User: The target is endoribonuclease L-PSP from Cyanophyceae, and the binder is an antibody Fv.
Target: MPKRVVYAPDVAIPVKAYSQAIDTGSLVFCSGQLAYDAKNDAVFSESAAEQTDYLMQNIQVILDAAGLQLRDVVKTTIFLTDMNDFVSVNEVYARYFDLDPPARSTIGVNALAKGAKVEIEVIASRT
Starting Fv: VH: EVQLVQSGAEVKKPGSSVKVSCKASGYTFTGYYISWVRQAPGQGLEWMGEINTYSGKTYYAQKFQGRVTITADESTSTAYMELSSLRSEDTAVYYCARPGLENPFAFKYWGQGTLVTVSS VL: NFMLTQPHSVSESPGKTVTISCTRSSGKISSKHLQWYQQRPGSAPTTVIYRAKKRPSGVPDRFSGSIDSSSNSASLTISGLKTEDEADYYCQSYSFKSSSWVFGGGTKLTVL

A model of the two together, with the target as the first chain:
């Protein structure tokens, strides 16, 4: 089964060896999203909550380019550089996934690209 | 079709309380927050607070903290806003509103509004 | 917390173009959190623009939105004005710092 590269021009275009998402037909694998503002070469906000909303909107755009919606997400992984941000990140995240939320891992990490505080990757199902 | 249907207009005395209802239909009630927004005659929109209908957690604008209580009843798919210690400046149309699925930080659906008049 | 400032009123003739501004007092304005509502007399508000530039289904393409980072403002532009566009218009954003919704003061659009 051929893989298909998902392309969403309104989200930062990868300049390294990765795709915004890969569509396998039944599953769509989205690259981890940061609140990275390519025009300003900077993370959008110092607030983890604001970064979460920013990257969630990017995930929506990428899924839309694959013909999917957030309700099609079956798995998320949340990467935090500071677990003290968990509550504020979760409050924003929950507004996007309040009904029938996907399976989730939340993991503390040492650092994220561009000095971001939050990164989220998702897997969506077409069925 | 998503609908938010509010209780009818009320006339109240200063110092009393009012409780406005907002009955939701056409969707899973616990899947979306409900906000309350008011508008005094000739004035702009003013956010009062909201409730997470799943958890029951509430958020209030600082101006109304201590006077407003927002609740939800899943069994009837109804949200309530109670405003106490009413004054004449609380005369307004009170709206309930719900976000859309695509943007949880915007109000896509609005109730018809409930006029509350506070007069001595 | 921040305020959103709009002109009190604007007017323009049918067929012309009007622009309504919305200036954020502190912190950077964001296209990700900026909405425009239309409210006709006696009615509840309805969304005409969300996330600064997007139109809900059913909203005519003569409604458009933009952000100007240098003035820290958003704009609602209505081209080809019709008499039915006469309404109050509100911008709105969300304050993550205070977990609260923020509305602009509203702009009365008159179509003469």
């Amino acid at each position: 089964m051929p893989k298909r590269v998902v392309y969403a021009p309104d989200v930062a275009i990868p300049v390294k060896a990765y795709s915004q998402a890969i569509d396998t037909g039944s599953l769509v694998f989205c690259s981890g999203q940061l609140a990275y503002d390519a025009k300003n070469d900077a993370v959008f906000s110092e607030s983890a909550a604001e970064q979460t909303d920013y990257l969630m909107q990017n995930i929506q755009v990428i899924l839309d380019a694959a013909g999917l919606q957030l309700r099609d997400v079956v798995k998320t992984t949340i990467f935090l550089t500071d677990m003290n941000d968990f509550v504020s990140v979760n409050e924003v995240y929950a507004r996007y996934f309040d009904l029938d939320p996907p399976a989730r891992s939340t993991i503390g990490v040492n650092a994220l690209a561009k000095g971001a505080k939050v990164e989220i990757e998702v897997i969506a199902s077409r069925t | 079709e998503v609908q938010l249907v509010q209780s009818g207009a009320e006339v109240k005395k200063p110092g009393s309380s009012v409780k406005v209802s907002c009955k939701a239909s056409g969707y899973t009630f616990t899947g979306y927050y409900i906000s309350w927004v008011r508008q005094a005659p000739g004035q702009g929109l003013e956010w009062m607070g909201e409730i997470n209908t799943y958890s029951g957690k509430t958020y209030y604008a600082q101006k109304f903290q201590g006077r407003v209580t927002i609740t939800a009843d899943e069994s009837t798919s109804t949200a309530y806003m109670e405003l106490s210690s009413l004054r004449s400046e609380d005369t307004a149309v009170y709206y309930c509103a719900r976000p859309g699925l695509e943007n949880p930080f915007a109000f896509k659906y609005w109730g018809q509004g409930t006029l509350v008049t506070v007069s001595s | 917390n921040f305020m959103l400032t709009q002109p009190h009123s604007v007017s323009e003739s049918p067929g012309k173009t009007v622009t309504i501004s919305c200036t954020r007092s502190s912190g950077k304005i964001s296209s990700k959190h900026l909405q425009w509502y239309q409210q006709r007399p006696g009615s509840a508000p309805t969304t005409v623009i969300y996330r600064a530039k997007k139109r809900p289904s059913g909203v005519p393409d003569r409604f458009s939105g933009s952000i100007d980072s240098s003035s820290n403002s958003a704009s609602l532009t209505i081209s080809g004005l019709k008499t039915e566009d006469e309404a109050d218009y509100y911008c709105q954003s969300y304050s993550f710092k205070s977990s609260s919704w923020v509305f602009g003061g509203g702009t009365k659009l008159t179509v003469l």
Which site does the Fv cover?

Advisor: A largely helical surface, where charged and polar residues such as D53, Q57, E91 and R95 mix with Y54, V92 and Y96, while loops supply F44 and L99. Numbering runs sequentially along each chain, including VH and VL. All structures and outcomes here come from computational prediction, with no experimental measurement behind them.

User: What does VH Y33→W/N52→F/P104→N do?

Advisor: It brings a large predicted loss against the starting design, which remains the baseline. Originally, VH Y33 lies against target R95, VH P104 against R95 and Y96, and VH N52 grazes D98. The mutant cannot be placed reliably, so its contacts are unknown, and no single mutation can be blamed.

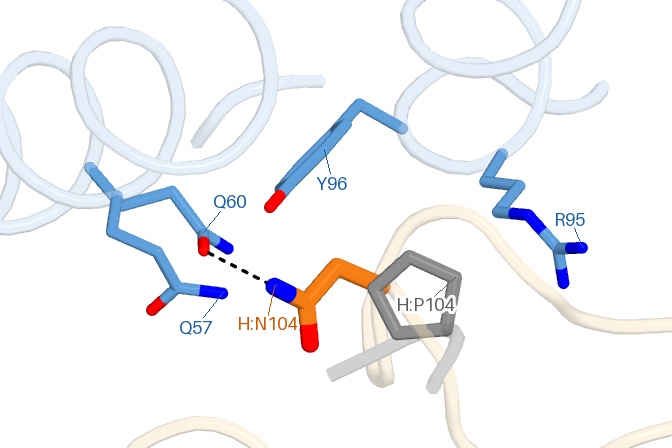
VH P104→N with target Q57, Q60, R95 and Y96, showing the old side chain in gray, the new in orange and target residues in blue. Here and below, any dashes link polar atoms that lie close in one sampled model; the discussion ignores those that don't recur across predictions.

User: And VL K32→R?

Advisor: The modelled interface improves greatly, making this the baseline. In CDR-L1, lysine already rests on target Y54 and Q57, with a backbone hydrogen bond to Q57 and a hydrogen bond to N58. Arginine keeps these and also bonds to the Y54 backbone, probably helped by its longer reach and additional donors.

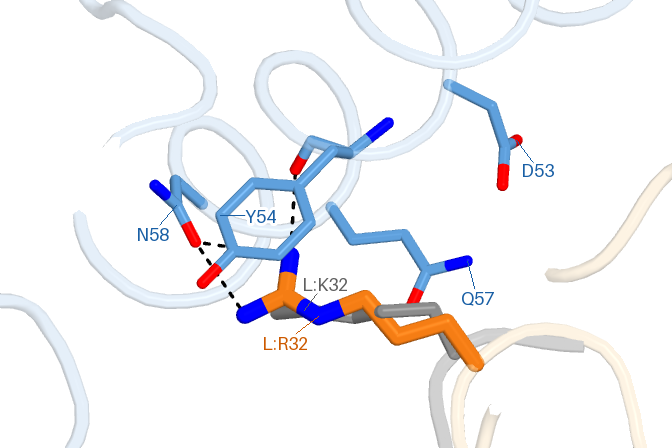
VL K32→R beside target D53, Y54, Q57 and N58.

User: How about VH Y32→N/P104→H/F105→Q?

Advisor: This mutant is far less likely to bind, by the model, and is dropped. VH Y32 has no stable contact, but in CDR-H3, P104 covers target R95 and Y96, and F105 covers D53, V92 and R95. Making that pair polar plausibly spoils the packing, though there is no trustworthy pose to check.

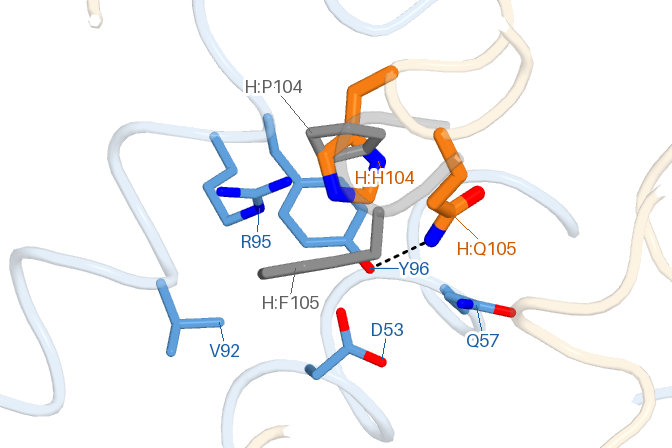
VH P104→H/F105→Q with target D53, Q57, V92, R95 and Y96.

User: What comes of VL K28→R/S30→N/H33→N?

Advisor: A predicted gain, and all three CDR-L1 mutations join the baseline. VL N30 keeps serine's packing on target F44 and adds a hydrogen bond to E50, a natural partner for an amide donor. VL R28 brushes target N40, where lysine had no lasting contact, while VL N33 gives up histidine's bond and packing with D53. The new bond may outweigh that loss, but its effect is not isolated.

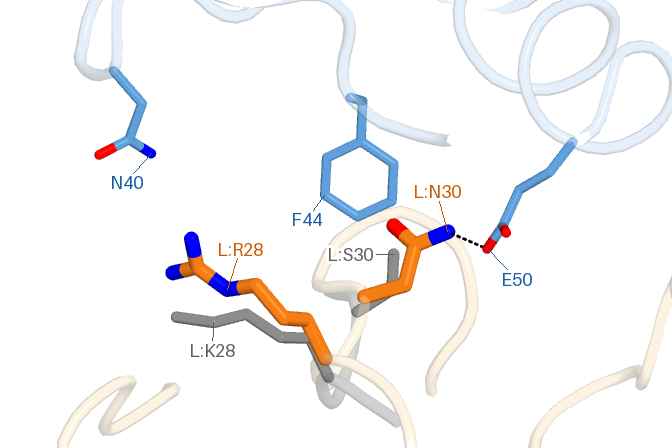
VL K28→R/S30→N near target N40, F44 and E50.

User: What about VH Y59→H/P104→K with VL F96→I?

Advisor: The modelled interface deteriorates sharply, so the baseline stands. VH H59 loses tyrosine's hydrogen bond and packing with target E91. VH K104 forms a salt bridge to target D98 and stays on Y96, but leaves R95. VL I96 meets the same target residues as phenylalanine: A49, E50, D53 and V92. Nearby, VH E102 loses target Q60 and VH F105 trades V92 for Y96, suggesting that CDR-H3 shifts.

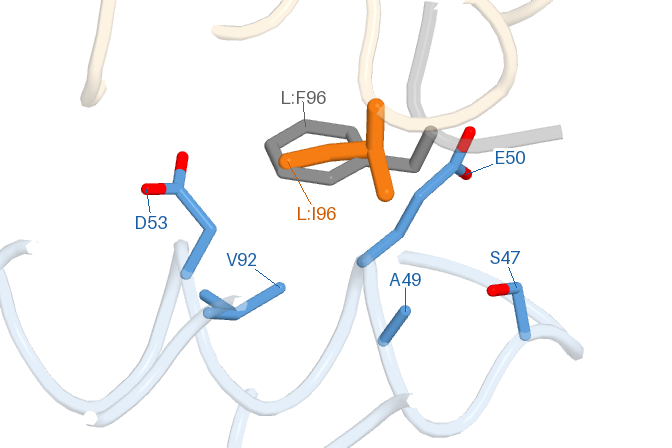
VL F96→I among target S47, A49, E50, D53 and V92.

User: And VH T28→K/E50→D with VL R28→N?

Advisor: The prediction is essentially unchanged, and the mutant is not kept. VH K28 stays on target L99 and adds a salt bridge to D100, VH D50 preserves the bridge to R95, and VL N28 no longer grazes N40. Gains may be cancelled elsewhere, since VH K57 loses its bridge to target E91 and VL N30 its bond to target E50.

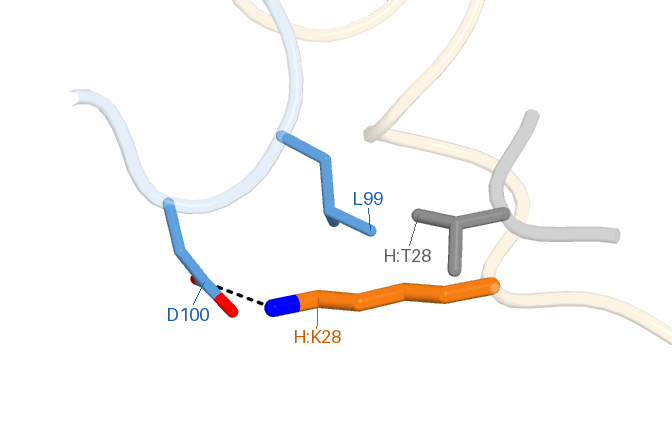
VH T28→K beside target L99 and D100.

User: What happens with VL R32→Y?

Advisor: It is predicted to bind far worse, so arginine stays. No dependable pose emerges. A rigid ring probably cannot follow arginine's flexible path along target Y54 and Q57 while also bonding to N58.

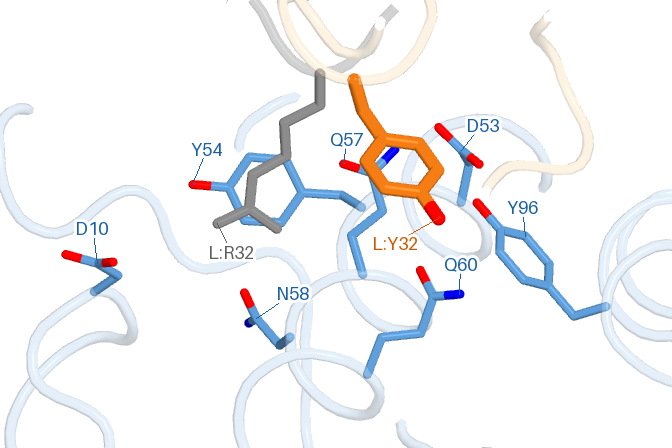
VL R32→Y laid onto the baseline pose, with target D10, D53, Y54, Q57, N58, Q60 and Y96.

User: And VH F107→L?

Advisor: Predicted binding holds level, and the baseline is retained. Neither side chain at this CDR-H3 position steadily meets the target, which may be why a smaller hydrophobe is tolerated.

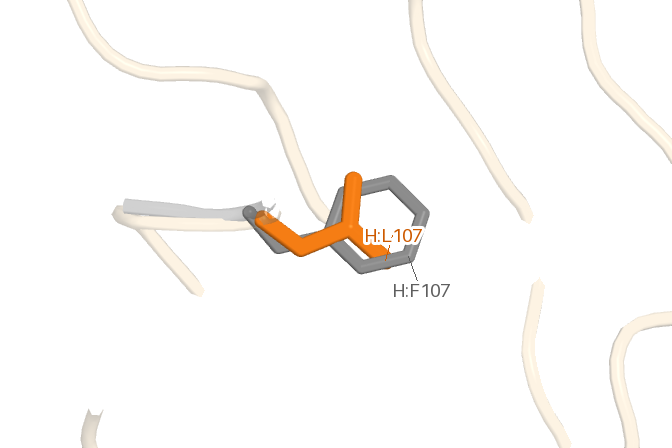
VH F107→L, with no target residue close enough to draw.

User: What does VL S95→D do?

Advisor: It leaves the modelled interface about as it is, and is not adopted. Neither serine nor aspartate engages the target from this CDR-L3 position, so the added charge apparently has no partner.

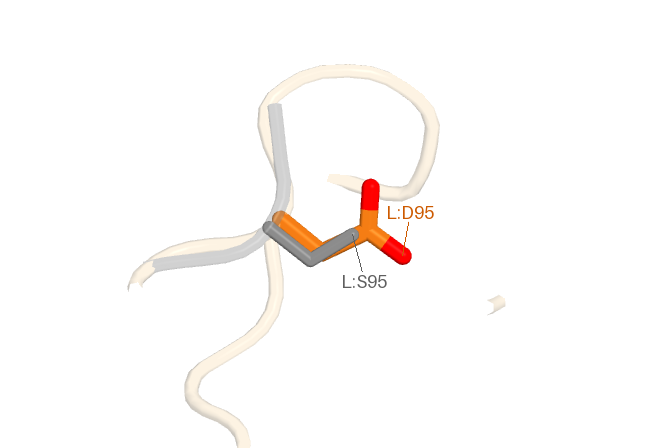
VL S95→D, with no target residue in drawing range.

User: How does VH E102→G with VL R32→K/S98→V fare?

Advisor: It is predicted to bind better and becomes the baseline. VH G102 keeps the backbone hydrogen bond to target Q60, which needs no side chain. VL K32 gives up arginine's bond to the Y54 backbone, VL R51 loses its bond to target Y96, and VL position 98 has no stable contact either way. These contacts do not explain the gain.

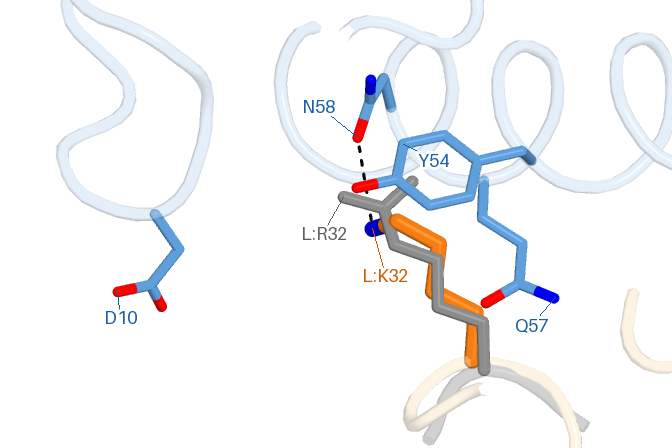
VL R32→K with target D10, Y54, Q57 and N58.

User: What about VH F105→V with VL I29→F/N33→L?

Advisor: A large predicted loss follows, and the mutant is set aside. In the baseline, VL I29 and N33 only skim target F44 and E50 respectively, whereas VH F105 presses on D53, V92 and R95. Losing that ring is a plausible cause, but the mutations come together and the new placement is uncertain.

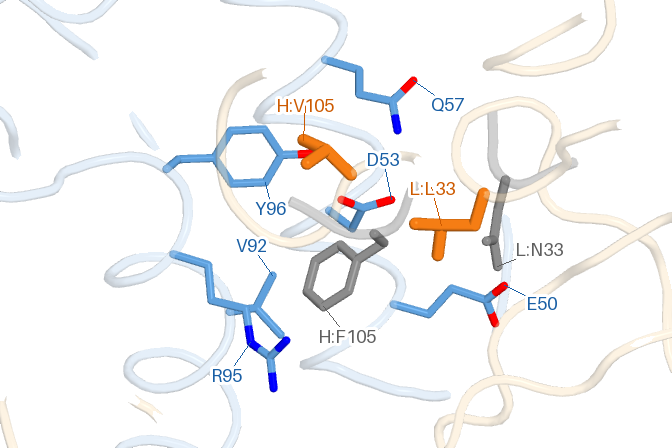
VH F105→V and VL N33→L laid onto the baseline pose, with target E50, D53, Q57, V92, R95 and Y96.

User: And VH Y33→K?

Advisor: By the model it is less likely to bind, so tyrosine stays. Both residues lie against target R95 from CDR-H1, but lysine brings a positive charge close to the arginine's, and repulsion is the likely cost. The bond from VL N30 to target E50 also disappears, although VL R51 regains Y96.

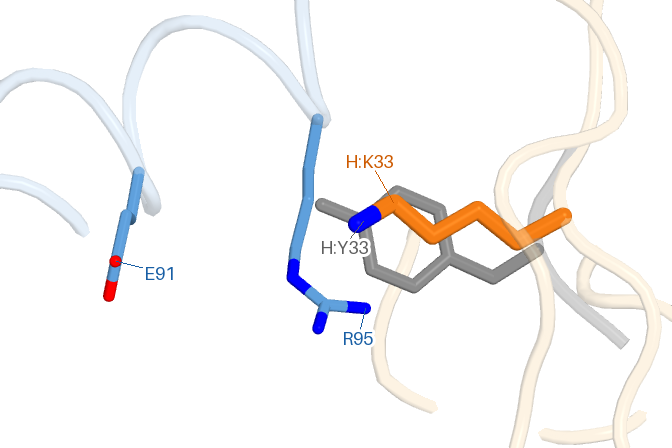
VH Y33→K beside target E91 and R95.

User: What does VH F105→Q do alone?

Advisor: The modelled interface deteriorates greatly, and the baseline holds. Glutamine abandons the ring's contacts with target D53, V92 and R95 and merely grazes Q57. This single mutation suggests that the patch needs a broad nonpolar face against the valine and the carbon portions of its charged neighbors.

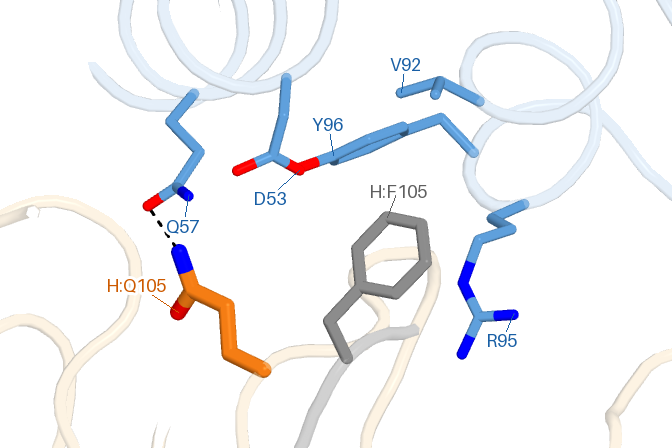
VH F105→Q with target D53, Q57, V92, R95 and Y96.

User: How about VH S55→T/K108→A with VL K32→N?

Advisor: It is predicted to bind much worse and is discarded. Neither VH position has a steady target contact, before or after. VL N32 still rests on target Q57 but loses the Y54 packing and the hydrogen bonds to Q57 and N58. Asparagine is probably too short, though the VH mutations may contribute.

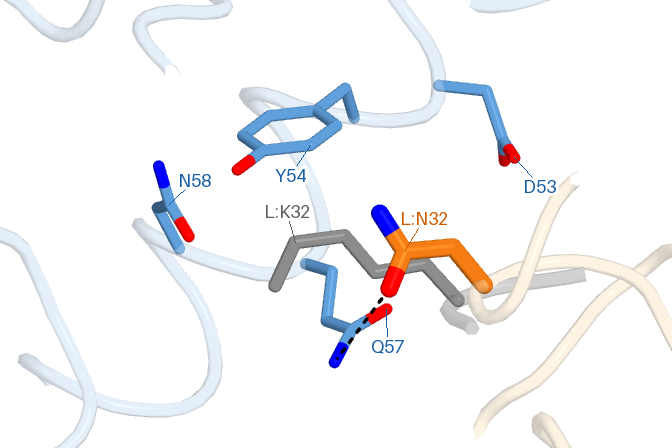
VL K32→N near target D53, Y54, Q57 and N58.

User: And VH T30→L/G31→S with VL K32→R?

Advisor: There is no clear predicted gain or loss, so the baseline stays. VH L30 settles onto target L99, which threonine only brushes, and VH S31 skims L99 as well as D98. VL R32 restores the bond to the Y54 backbone. Arginine's earlier advantage may depend on the surrounding sequence, or be offset by the VH mutations.

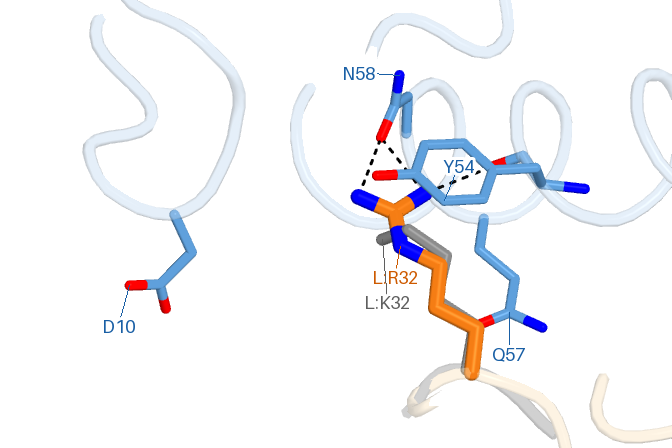
VL K32→R with target D10, Y54, Q57 and N58.

User: What comes of VH T28→V?

Advisor: It is about as likely to bind, by the model, and is not carried forward. Valine resembles threonine in shape and sits on target L99 too, so the hydroxyl seems dispensable.

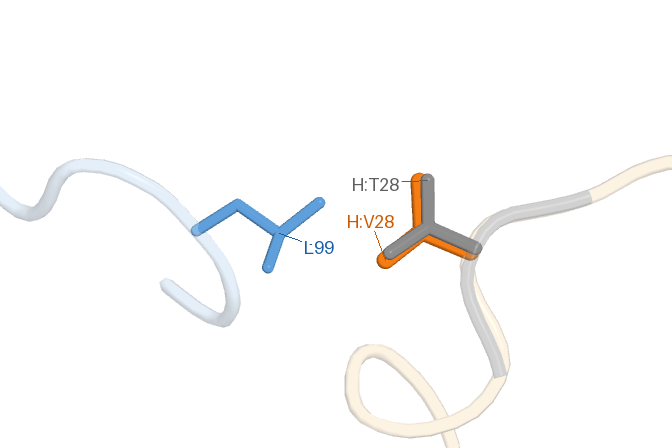
VH T28→V beside target L99.

User: And VH F105→I?

Advisor: The predicted loss is large, and phenylalanine stays. Isoleucine makes no lasting target contact, and new contacts from VL Y94 to target R95 do not compensate. Hydrophobicity alone appears insufficient to hold D53, V92 and R95; the ring's reach and flatness probably matter.

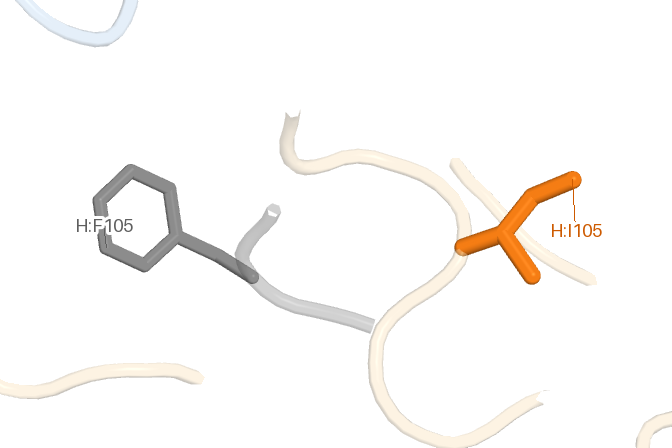
VH F105→I with the old binder laid onto the new pose, and no target residue close enough to draw.

User: Which design is best overall?

Advisor: The one carrying VH E102→G and VL K28→R/S30→N/H33→N/S98→V, with VL position 32 back at lysine. It is predicted to bind far better than the start. In its confidently modelled interface, VL R28 forms a salt bridge with target D37 and lies against F44.
Its sequence is: VH: EVQLVQSGAEVKKPGSSVKVSCKASGYTFTGYYISWVRQAPGQGLEWMGEINTYSGKTYYAQKFQGRVTITADESTSTAYMELSSLRSEDTAVYYCARPGLGNPFAFKYWGQGTLVTVSS VL: NFMLTQPHSVSESPGKTVTISCTRSSGRINSKNLQWYQQRPGSAPTTVIYRAKKRPSGVPDRFSGSIDSSSNSASLTISGLKTEDEADYYCQSYSFKVSSWVFGGGTKLTVL

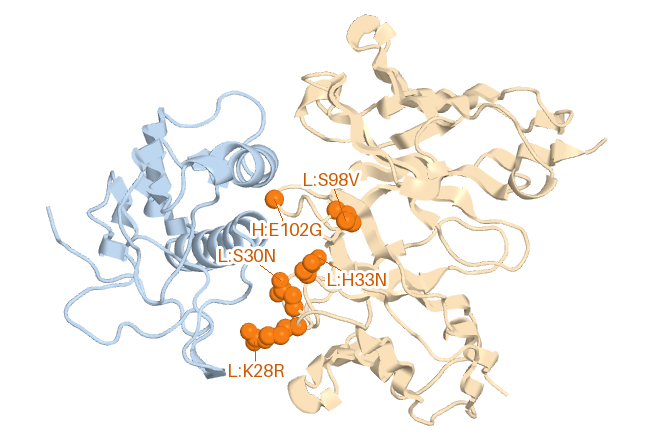
The whole final complex, with the target pale blue, the binder pale orange and side chains that differ from the start as orange spheres.

User: What does this target want from a binder?

Advisor: The predictions favor phenylalanine at VH 105 against target D53, V92 and R95, and a long, flexible, positive donor, lysine or arginine, at VL 32 along Y54, Q57 and N58. Target R95 is best met by packing from VH Y33 and P104 and an acid at VH 50, although the proline is only ever replaced alongside other mutations.

Around that core, the favored design sets VH K57 and Y59 at target E91, VL R51 at Q57 and Q60, VL F96 on the A49 to D53 stretch, and VL R28 and N30 around F44. VH 28, VH 107 and VL 95 tolerate the substitutions tried. The predictions argue against smaller or polar residues at VH 105, short or aromatic ones at VL 32, and a positive charge at VH 33 beside target R95.